The target is the NlpC/P60 domain of YafL, a probable endopeptidase from Escherichia coli.

Target sequence: HNITEVAIHRLEQQLGKPYVWGGTRPDKGFDCSGLVFYAYNKILEAKLPRTANEMYHYRRATIVANNDLRRGDLLFFHIHSREIADHMGVYLGDGQFIESPRTGETIRISRLAEPFWQDHFLGARRIL

Starting antibody Fv, numbered sequentially along each chain: VH: QITLKESGPTLVKPTQTLTLTCTVSGFSDNNYSVHWIRQPPGKALEWLGVIYILGLKYYNAAFMSRLTITKDNSKNQVVLTMNNMDPVDTATYYCARKELGISNFAYWGQGTLVTVSS VL: DIQMTQSPSSLSASVGDRVTITCKASQDVREILAWYQQKPGKAPKLLIYDATNRYTGVPDRFSGSGYGTDFTFTISSLQPEDIATYFCQQSYSNPRTFGQGTKLEIK

Structure prediction before any mutation:
Amino acid sequence: HNITEVAIHRLEQQLGKPYVWGGTRPDKGFDCSGLVFYAYNKILEAKLPRTANEMYHYRRATIVANNDLRRGDLLFFHIHSREIADHMGVYLGDGQFIESPRTGETIRISRLAEPFWQDHFLGARRIL
Amino acid sequence: QITLKESGPTLVKPTQTLTLTCTVSGFSDNNYSVHWIRQPPGKALEWLGVIYILGLKYYNAAFMSRLTITKDNSKNQVVLTMNNMDPVDTATYYCARKELGISNFAYWGQGTLVTVSS
Amino acid sequence: DIQMTQSPSSLSASVGDRVTITCKASQDVREILAWYQQKPGKAPKLLIYDATNRYTGVPDRFSGSGYGTDFTFTISSLQPEDIATYFCQQSYSNPRTFGQGTKLEIK
């Protein structure tokens, strides 16, 4: 899917850049949803909202069944809250996703198979 | 209210295959992971493996060659299969689930004692 | 595999006593450690999650502390209904692993 690969290319160009709370800019860094906001909103006609929880509940996004993850799907997690989506990343296929993790760390590729991500996984959404 | 219940045989002969079913209720559909844990009489709990909500499975290496965990979403059931049972496998077998946002087991079945003897 | 070692393996105390059980992980598990109570013939019951947080409905006499490899579970004033075996358990890494348990009895 051509639009999906454009979005993923934009994400991959940010690997190694710092996590920055509230960040949405390549020259300064990104928080978890700021990374996705930057990469996707250049491409989408109807733009994603700013926060992970708003994106998780975004009415234009399709709910993705757990066995139907595809490259470009948004993955959502509940790390600190038991009630809201407070972290997210983008699925790359083959059990991998790209994310901006937390202060002091950099944008990276993580593996869904790790217990931390499996324990905190909330659901997936498709916008592309 | 979330509940889990183990069912299956309570007596198995050495070399036979054990099949246990965990029936899960009190939840919206397919969005759960189930862990299998056993406790030999008078001994520590041993984690056997998990099937996660995404369908990924992880087995304890000590049991990996004999162990299969599968999920039947139409029946809300998770099935443990353990081949080549031995008397040392005599234990109470539990299925367990975590609460959202917690990495630890908040919900446990009652457990079922499986005795392996001739 | 991350091994969990509890101390002591058994303990006898009087009603009203402060009871302390320790758990040591062979590798860093951060705060991803739980404490369970298990009474004879019953499944374990979650008391403490993420090292320090009491689970829903757990009396405030139960508490936990620690981070990394060294963890402590405390009953501030032992009650008769607290007779049980207590286990720690890490969920930082698979396989999930449990301490061998501490059997608590009343004098």

All structures and binding outcomes here are computed predictions, and none has been measured.

The first round puts serine in place of heavy Gly101, in CDR-H3, and is predicted to be neutral. Neither version has a reliable position on the target, so there are no contacts to compare. The starting design remains the parent, the best design so far and the basis for the next replacement.

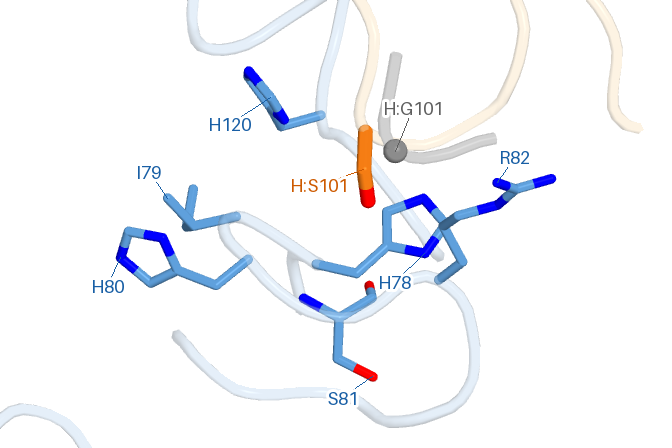
Serine (orange) in place of heavy Gly101 (gray), with target residues including His78, Arg82 and His120 (blue). The close-ups each come from a single predicted structure, whose polar contacts are dashed; some don't hold up in repeat predictions, and the text doesn't count them.

Isoleucine in place of heavy Asn31, in CDR-H1, leaves predicted affinity about the same. The docking is still uncertain, and asparagine stays.

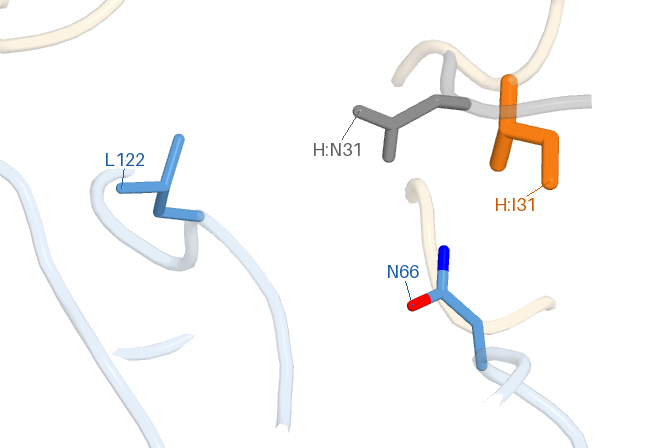
Isoleucine in place of heavy Asn31, with target Asn66 and Leu122.

Lysine in place of heavy Tyr52, in CDR-H2, comes out behind in the prediction. An aromatic ring gives way to a flexible, charged chain, but with neither complex reliably modelled, the loss cannot be traced to a contact.

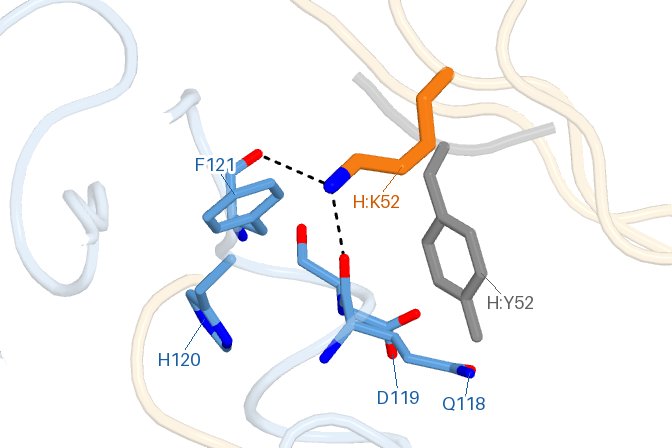
Lysine in place of heavy Tyr52, with the parent overlaid on the new pose and target Gln118 through Phe121.

Arginine in place of heavy Leu100, in CDR-H3, is computed to be favorable and gives a new parent. The antibody now adopts a credible pose, with the arginine against target His78. A polar side chain may suit this spot better than leucine, though the contact alone does not establish why.

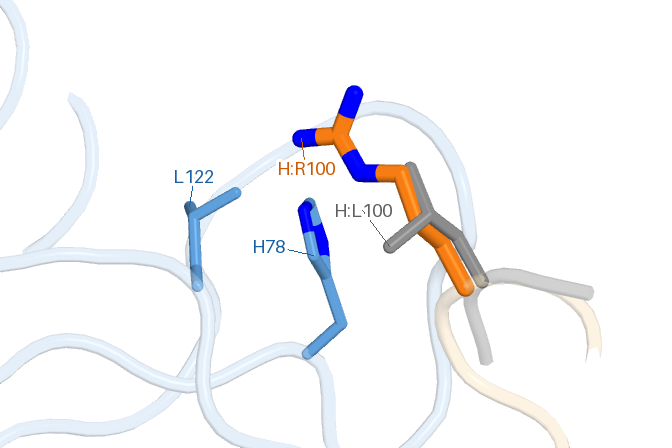
Arginine in place of heavy Leu100, with target His78 and Leu122.

With tyrosine in place of heavy Leu54, in CDR-H2, predicted affinity is higher, and the replacement is kept. Leucine rests against target Asn66, Leu112 and Phe121. Tyrosine lies among target Val64, Ala65, Asn66, Leu69, Phe121 and Ala124, hydrogen bonding to the backbones of Val64 and Ala124 while its own backbone bonds to Asn66. The ring probably fills a pocket whose backbone groups welcome a hydroxyl.

The pose also shifts. Heavy Tyr52 gains packing and a hydrogen bond at target Ala113, and the backbone of heavy Gly55 bonds to target Asn67. In exchange, heavy Leu56 and Ile102 lose their packing against target Gln118 and Arg82, respectively, and heavy Lys98 loses its bond to the backbone of target Asp119.

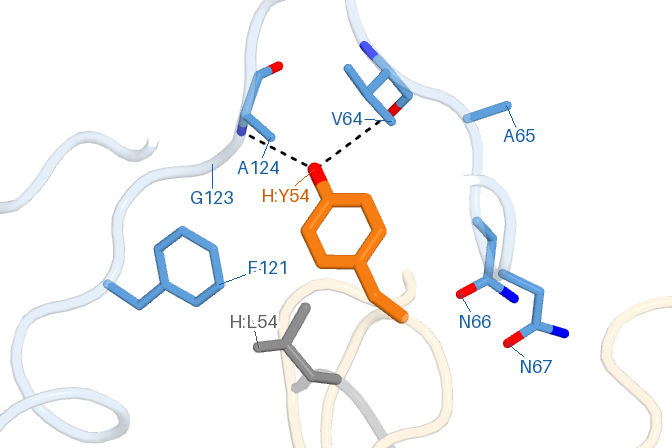
Tyrosine in place of heavy Leu54, with target residues including Val64, Asn66, Phe121 and Ala124.

Arginine in place of light Tyr92, in CDR-L3, probably comes out behind in the prediction and is not kept. Either side chain only grazes target Pro115. Elsewhere, the backbones of heavy Tyr54 and Gly55 lose hydrogen bonds to target Asn66 and Asn67, while heavy Asn31 and Gly101 gain bonds to target Asn66 and Arg82. This trade offers no clear cause.

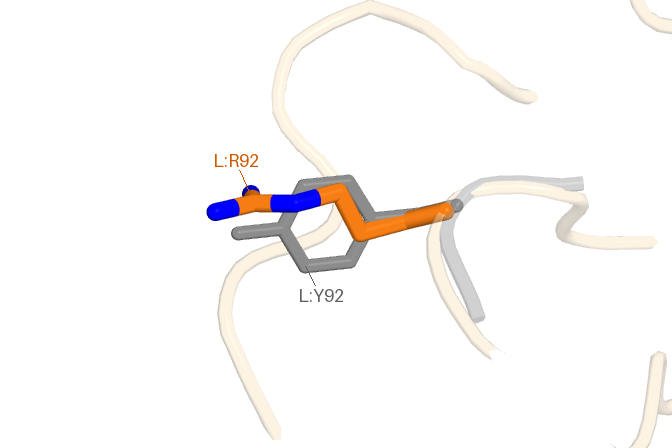
Arginine in place of light Tyr92, with no target residue near enough to show.

Serine in place of heavy Gly101, tried now on the current parent, is predicted to be neutral, so glycine stays. Neither residue holds a lasting contact with the target, and small gains and losses elsewhere appear to cancel.

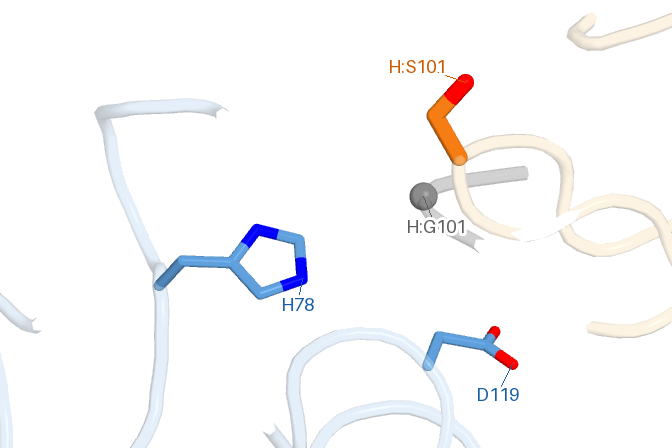
Serine in place of heavy Gly101, with target His78 and Asp119.

Tryptophan in place of heavy Arg100 is computed to be strongly unfavorable. The arginine has no persistent target contact in this parent, yet with tryptophan the pose becomes unreliable. Lost arginine contacts cannot explain that, but the bulky, hydrophobic ring may be hard to accommodate.

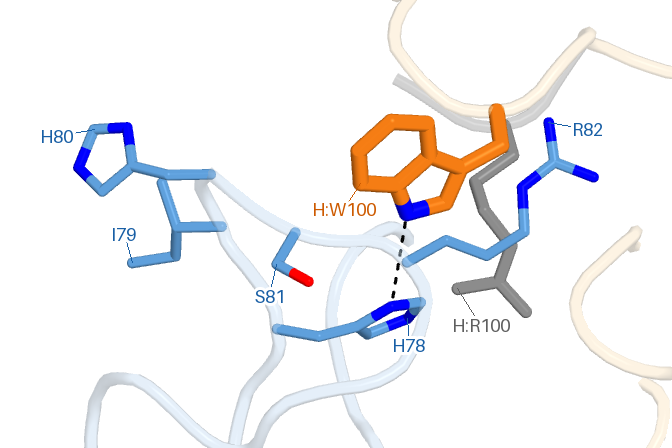
Tryptophan in place of heavy Arg100, with the parent overlaid on the new pose and target His78 through Arg82.

Threonine in place of heavy Tyr52 lowers predicted affinity. Tyrosine lies against target Ala113 and Gln118 and hydrogen bonds to the Ala113 backbone, whereas threonine seems too short to reach either. The antibody shifts and picks up other contacts, but heavy Tyr54 loses its hold on target Asn66 and Leu69.

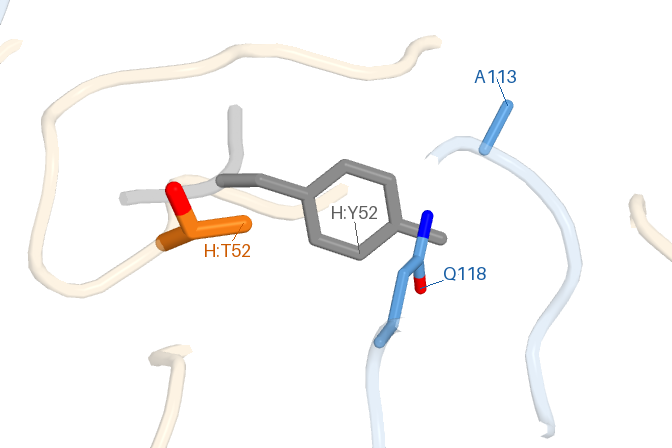
Threonine in place of heavy Tyr52, with target Ala113 and Gln118.

Arginine in place of heavy Tyr52 comes out far behind in the prediction. No dependable pose remains. Since lysine and threonine also fall short, length or hydrogen bonding alone seems insufficient, and the site probably favors a flat ring with a hydroxyl at its tip.

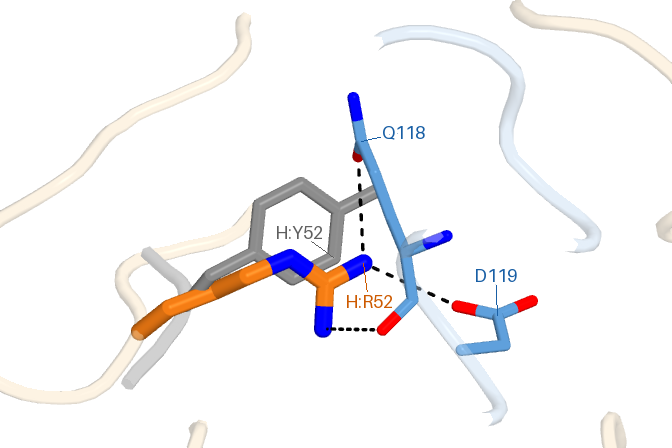
Arginine in place of heavy Tyr52, with the parent overlaid on the new pose and target Gln118 and Asp119.

Glycine in place of heavy Tyr54 is predicted to be severely deleterious. It removes both the ring and the hydroxyl that bonds to target Val64 and Ala124, and the docking becomes uncertain. This supports reading the tyrosine as an anchor.

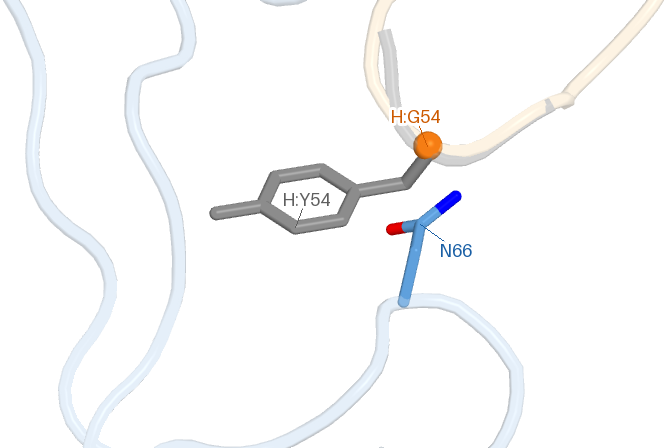
Glycine in place of heavy Tyr54, with the parent overlaid on the new pose and target Asn66.

With glutamate in place of light Ser91, in CDR-L3, predicted affinity is much lower. Serine just brushes target Pro115, and the variant has no trustworthy pose. Crowding, or repulsion from nearby target Asp119, could be responsible.

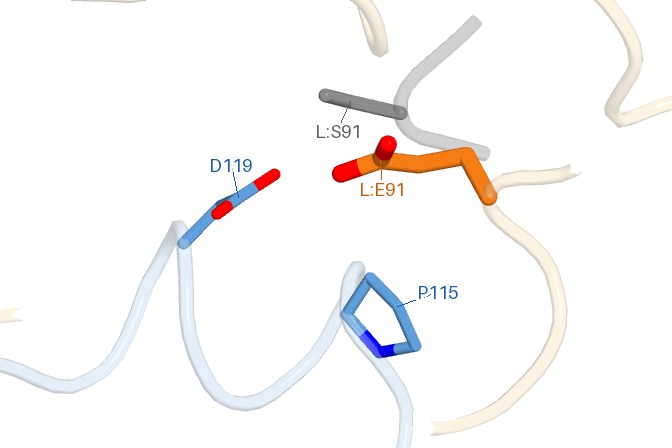
Glutamate in place of light Ser91, with target Pro115 and Asp119.

Lysine in place of heavy Ser103, in CDR-H3, comes out slightly ahead in the prediction and is carried forward. Serine hardly reaches target Asp119, while the longer lysine lies against it. Opposite charges may help, although no salt bridge is modelled for this pair. The backbone of heavy Asn30 also gains a hydrogen bond to target Asn66.

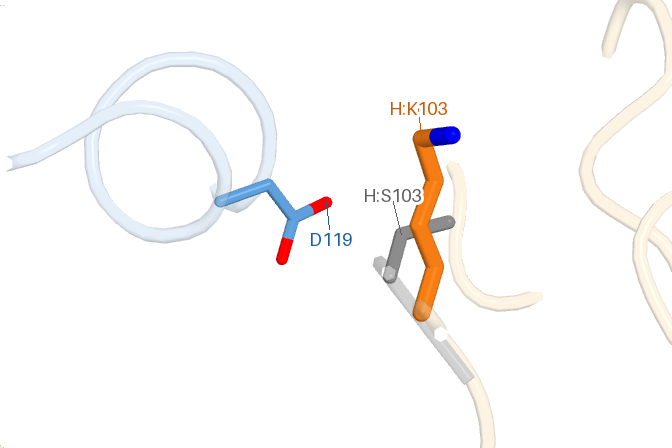
Lysine in place of heavy Ser103, with target Asp119.

Glutamine in place of heavy Ile53, in CDR-H2, is computed to be highly unfavorable. Isoleucine sits against target Phe121, and with glutamine the antibody no longer docks convincingly. A polar amide is probably a poor substitute for hydrocarbon against that aromatic ring.

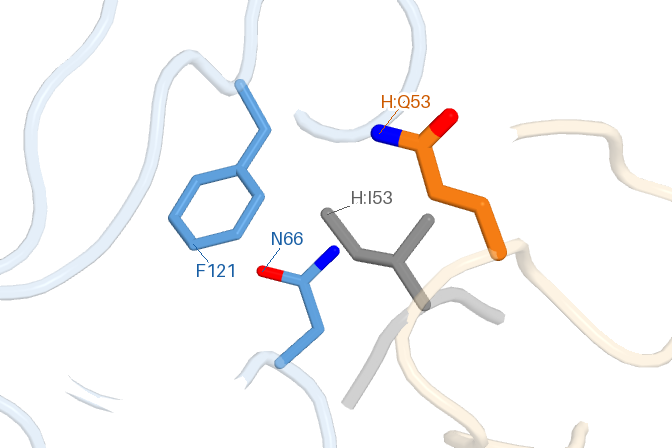
Glutamine in place of heavy Ile53, with target Asn66 and Phe121.

Leucine in place of heavy Asn30, in CDR-H1, is predicted to be deleterious. The hydrogen bond to target Asn66 gives way to a glancing contact. Because that bond comes from the antibody's backbone, the side chain may act indirectly, through the shape of the loop.

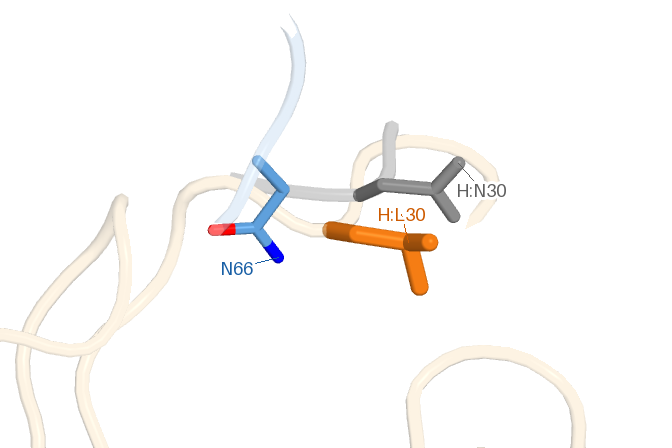
Leucine in place of heavy Asn30, with target Asn66.

Alanine in place of heavy Gly55, in CDR-H2, is predicted to be beneficial and joins the parent. The contacts do not explain this, since glycine's backbone hydrogen bonds to target Asn67 and alanine only skims that residue. One possibility is that the methyl group stiffens the loop carrying heavy Tyr54.

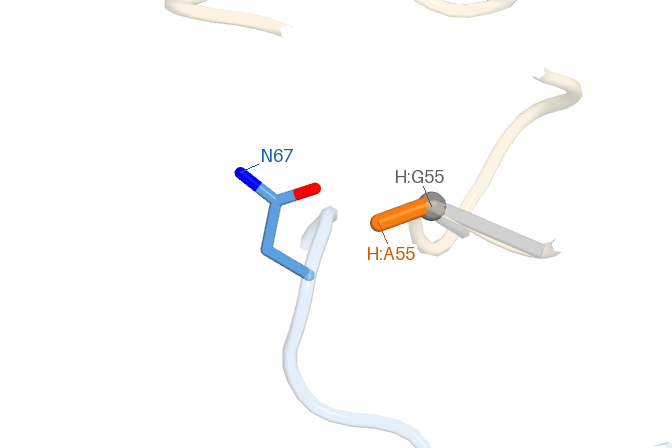
Alanine in place of heavy Gly55, with target Asn67.

Tyrosine in place of light Arg96, in CDR-L3, sharply lowers predicted affinity. Arginine rests on target Pro115, while the tyrosine variant cannot be placed reliably. The rigid ring may fit poorly, or the positive charge may matter.

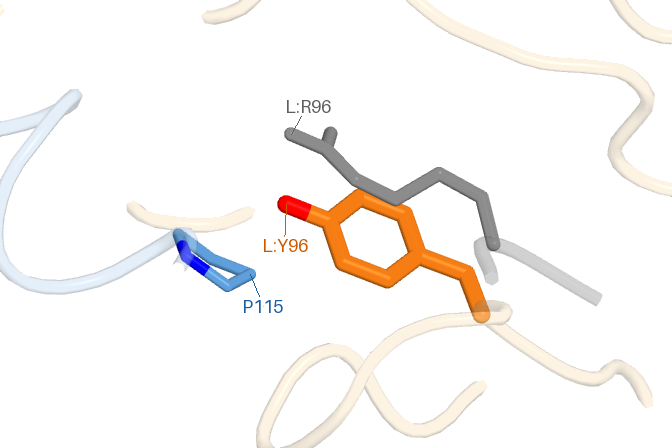
Tyrosine in place of light Arg96, with target Pro115.

Glutamine in place of light Arg96 is computed to be unfavorable. It makes only faint contact with target Pro115, and heavy Leu56 and Tyr58 come away from target Ala113, though the backbone of heavy Arg100 gains a bond to target Arg82. Both replacements suggest that arginine's reach or charge helps seat this side of the interface.

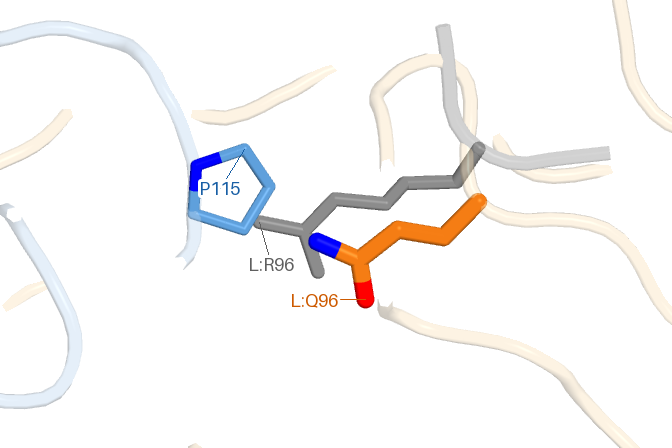
Glutamine in place of light Arg96, with target Pro115.

Proline in place of heavy Arg100 comes out level in the prediction, and the parent stands. Arginine only brushes target Arg82, proline makes no stable contact, and the backbone of heavy Ala55 gains a bond to target Asn67. Positive charge thus seems dispensable here, and the earlier gain may owe more to removing leucine.

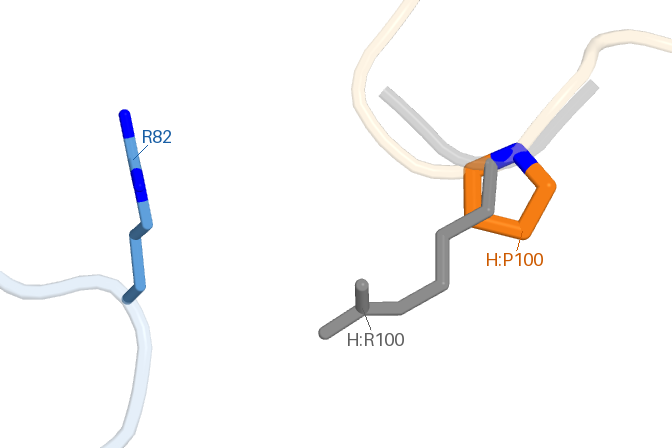
Proline in place of heavy Arg100, with target Arg82.

The best design carries tyrosine in place of Leu54, alanine in place of Gly55, arginine in place of Leu100 and lysine in place of Ser103, all in the heavy chain. It comes out far ahead of the start in the prediction, with a confidently modelled interface.

Final sequence: VH: QITLKESGPTLVKPTQTLTLTCTVSGFSDNNYSVHWIRQPPGKALEWLGVIYIYALKYYNAAFMSRLTITKDNSKNQVVLTMNNMDPVDTATYYCARKERGIKNFAYWGQGTLVTVSS VL: DIQMTQSPSSLSASVGDRVTITCKASQDVREILAWYQQKPGKAPKLLIYDATNRYTGVPDRFSGSGYGTDFTFTISSLQPEDIATYFCQQSYSNPRTFGQGTKLEIK

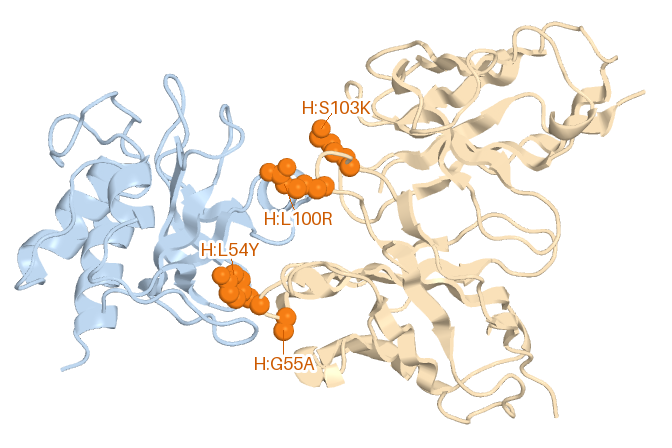
The final complex, with the target pale blue, the antibody pale orange and the replaced side chains as orange spheres.

Against this target, the predictions favor an interface built on heavy CDR-H2. Heavy Tyr54 supplies a ring for the site lined by target Leu69 and Phe121, and a hydroxyl for the backbones of target Val64 and Ala124. Heavy Tyr52 likewise combines packing with a bond to the backbone of target Ala113. Between them, hydrophobic heavy Ile53 meets target Phe121, and alanine is preferred to glycine at heavy position 55. Heavy Leu56 and Tyr58 add packing around target Ala113, though neither is tested by replacement.

Around that core, the predictions favor positive side chains near target Asp119, where heavy Lys98 forms a salt bridge and heavy Lys103 brings a slight gain. Light Arg96 and Asn94 cover target Pro115, and the asparagine also bonds to the backbone of target Ala113. Heavy position 100 accepts arginine or proline, and heavy position 101 glycine or serine. The predictions disfavor losing either CDR-H2 tyrosine at heavy 52 or 54, a polar amide at heavy 53, leucine at heavy 30, leucine or tryptophan at heavy 100, glutamate at light 91, tyrosine or glutamine at light 96, and probably arginine at light 92.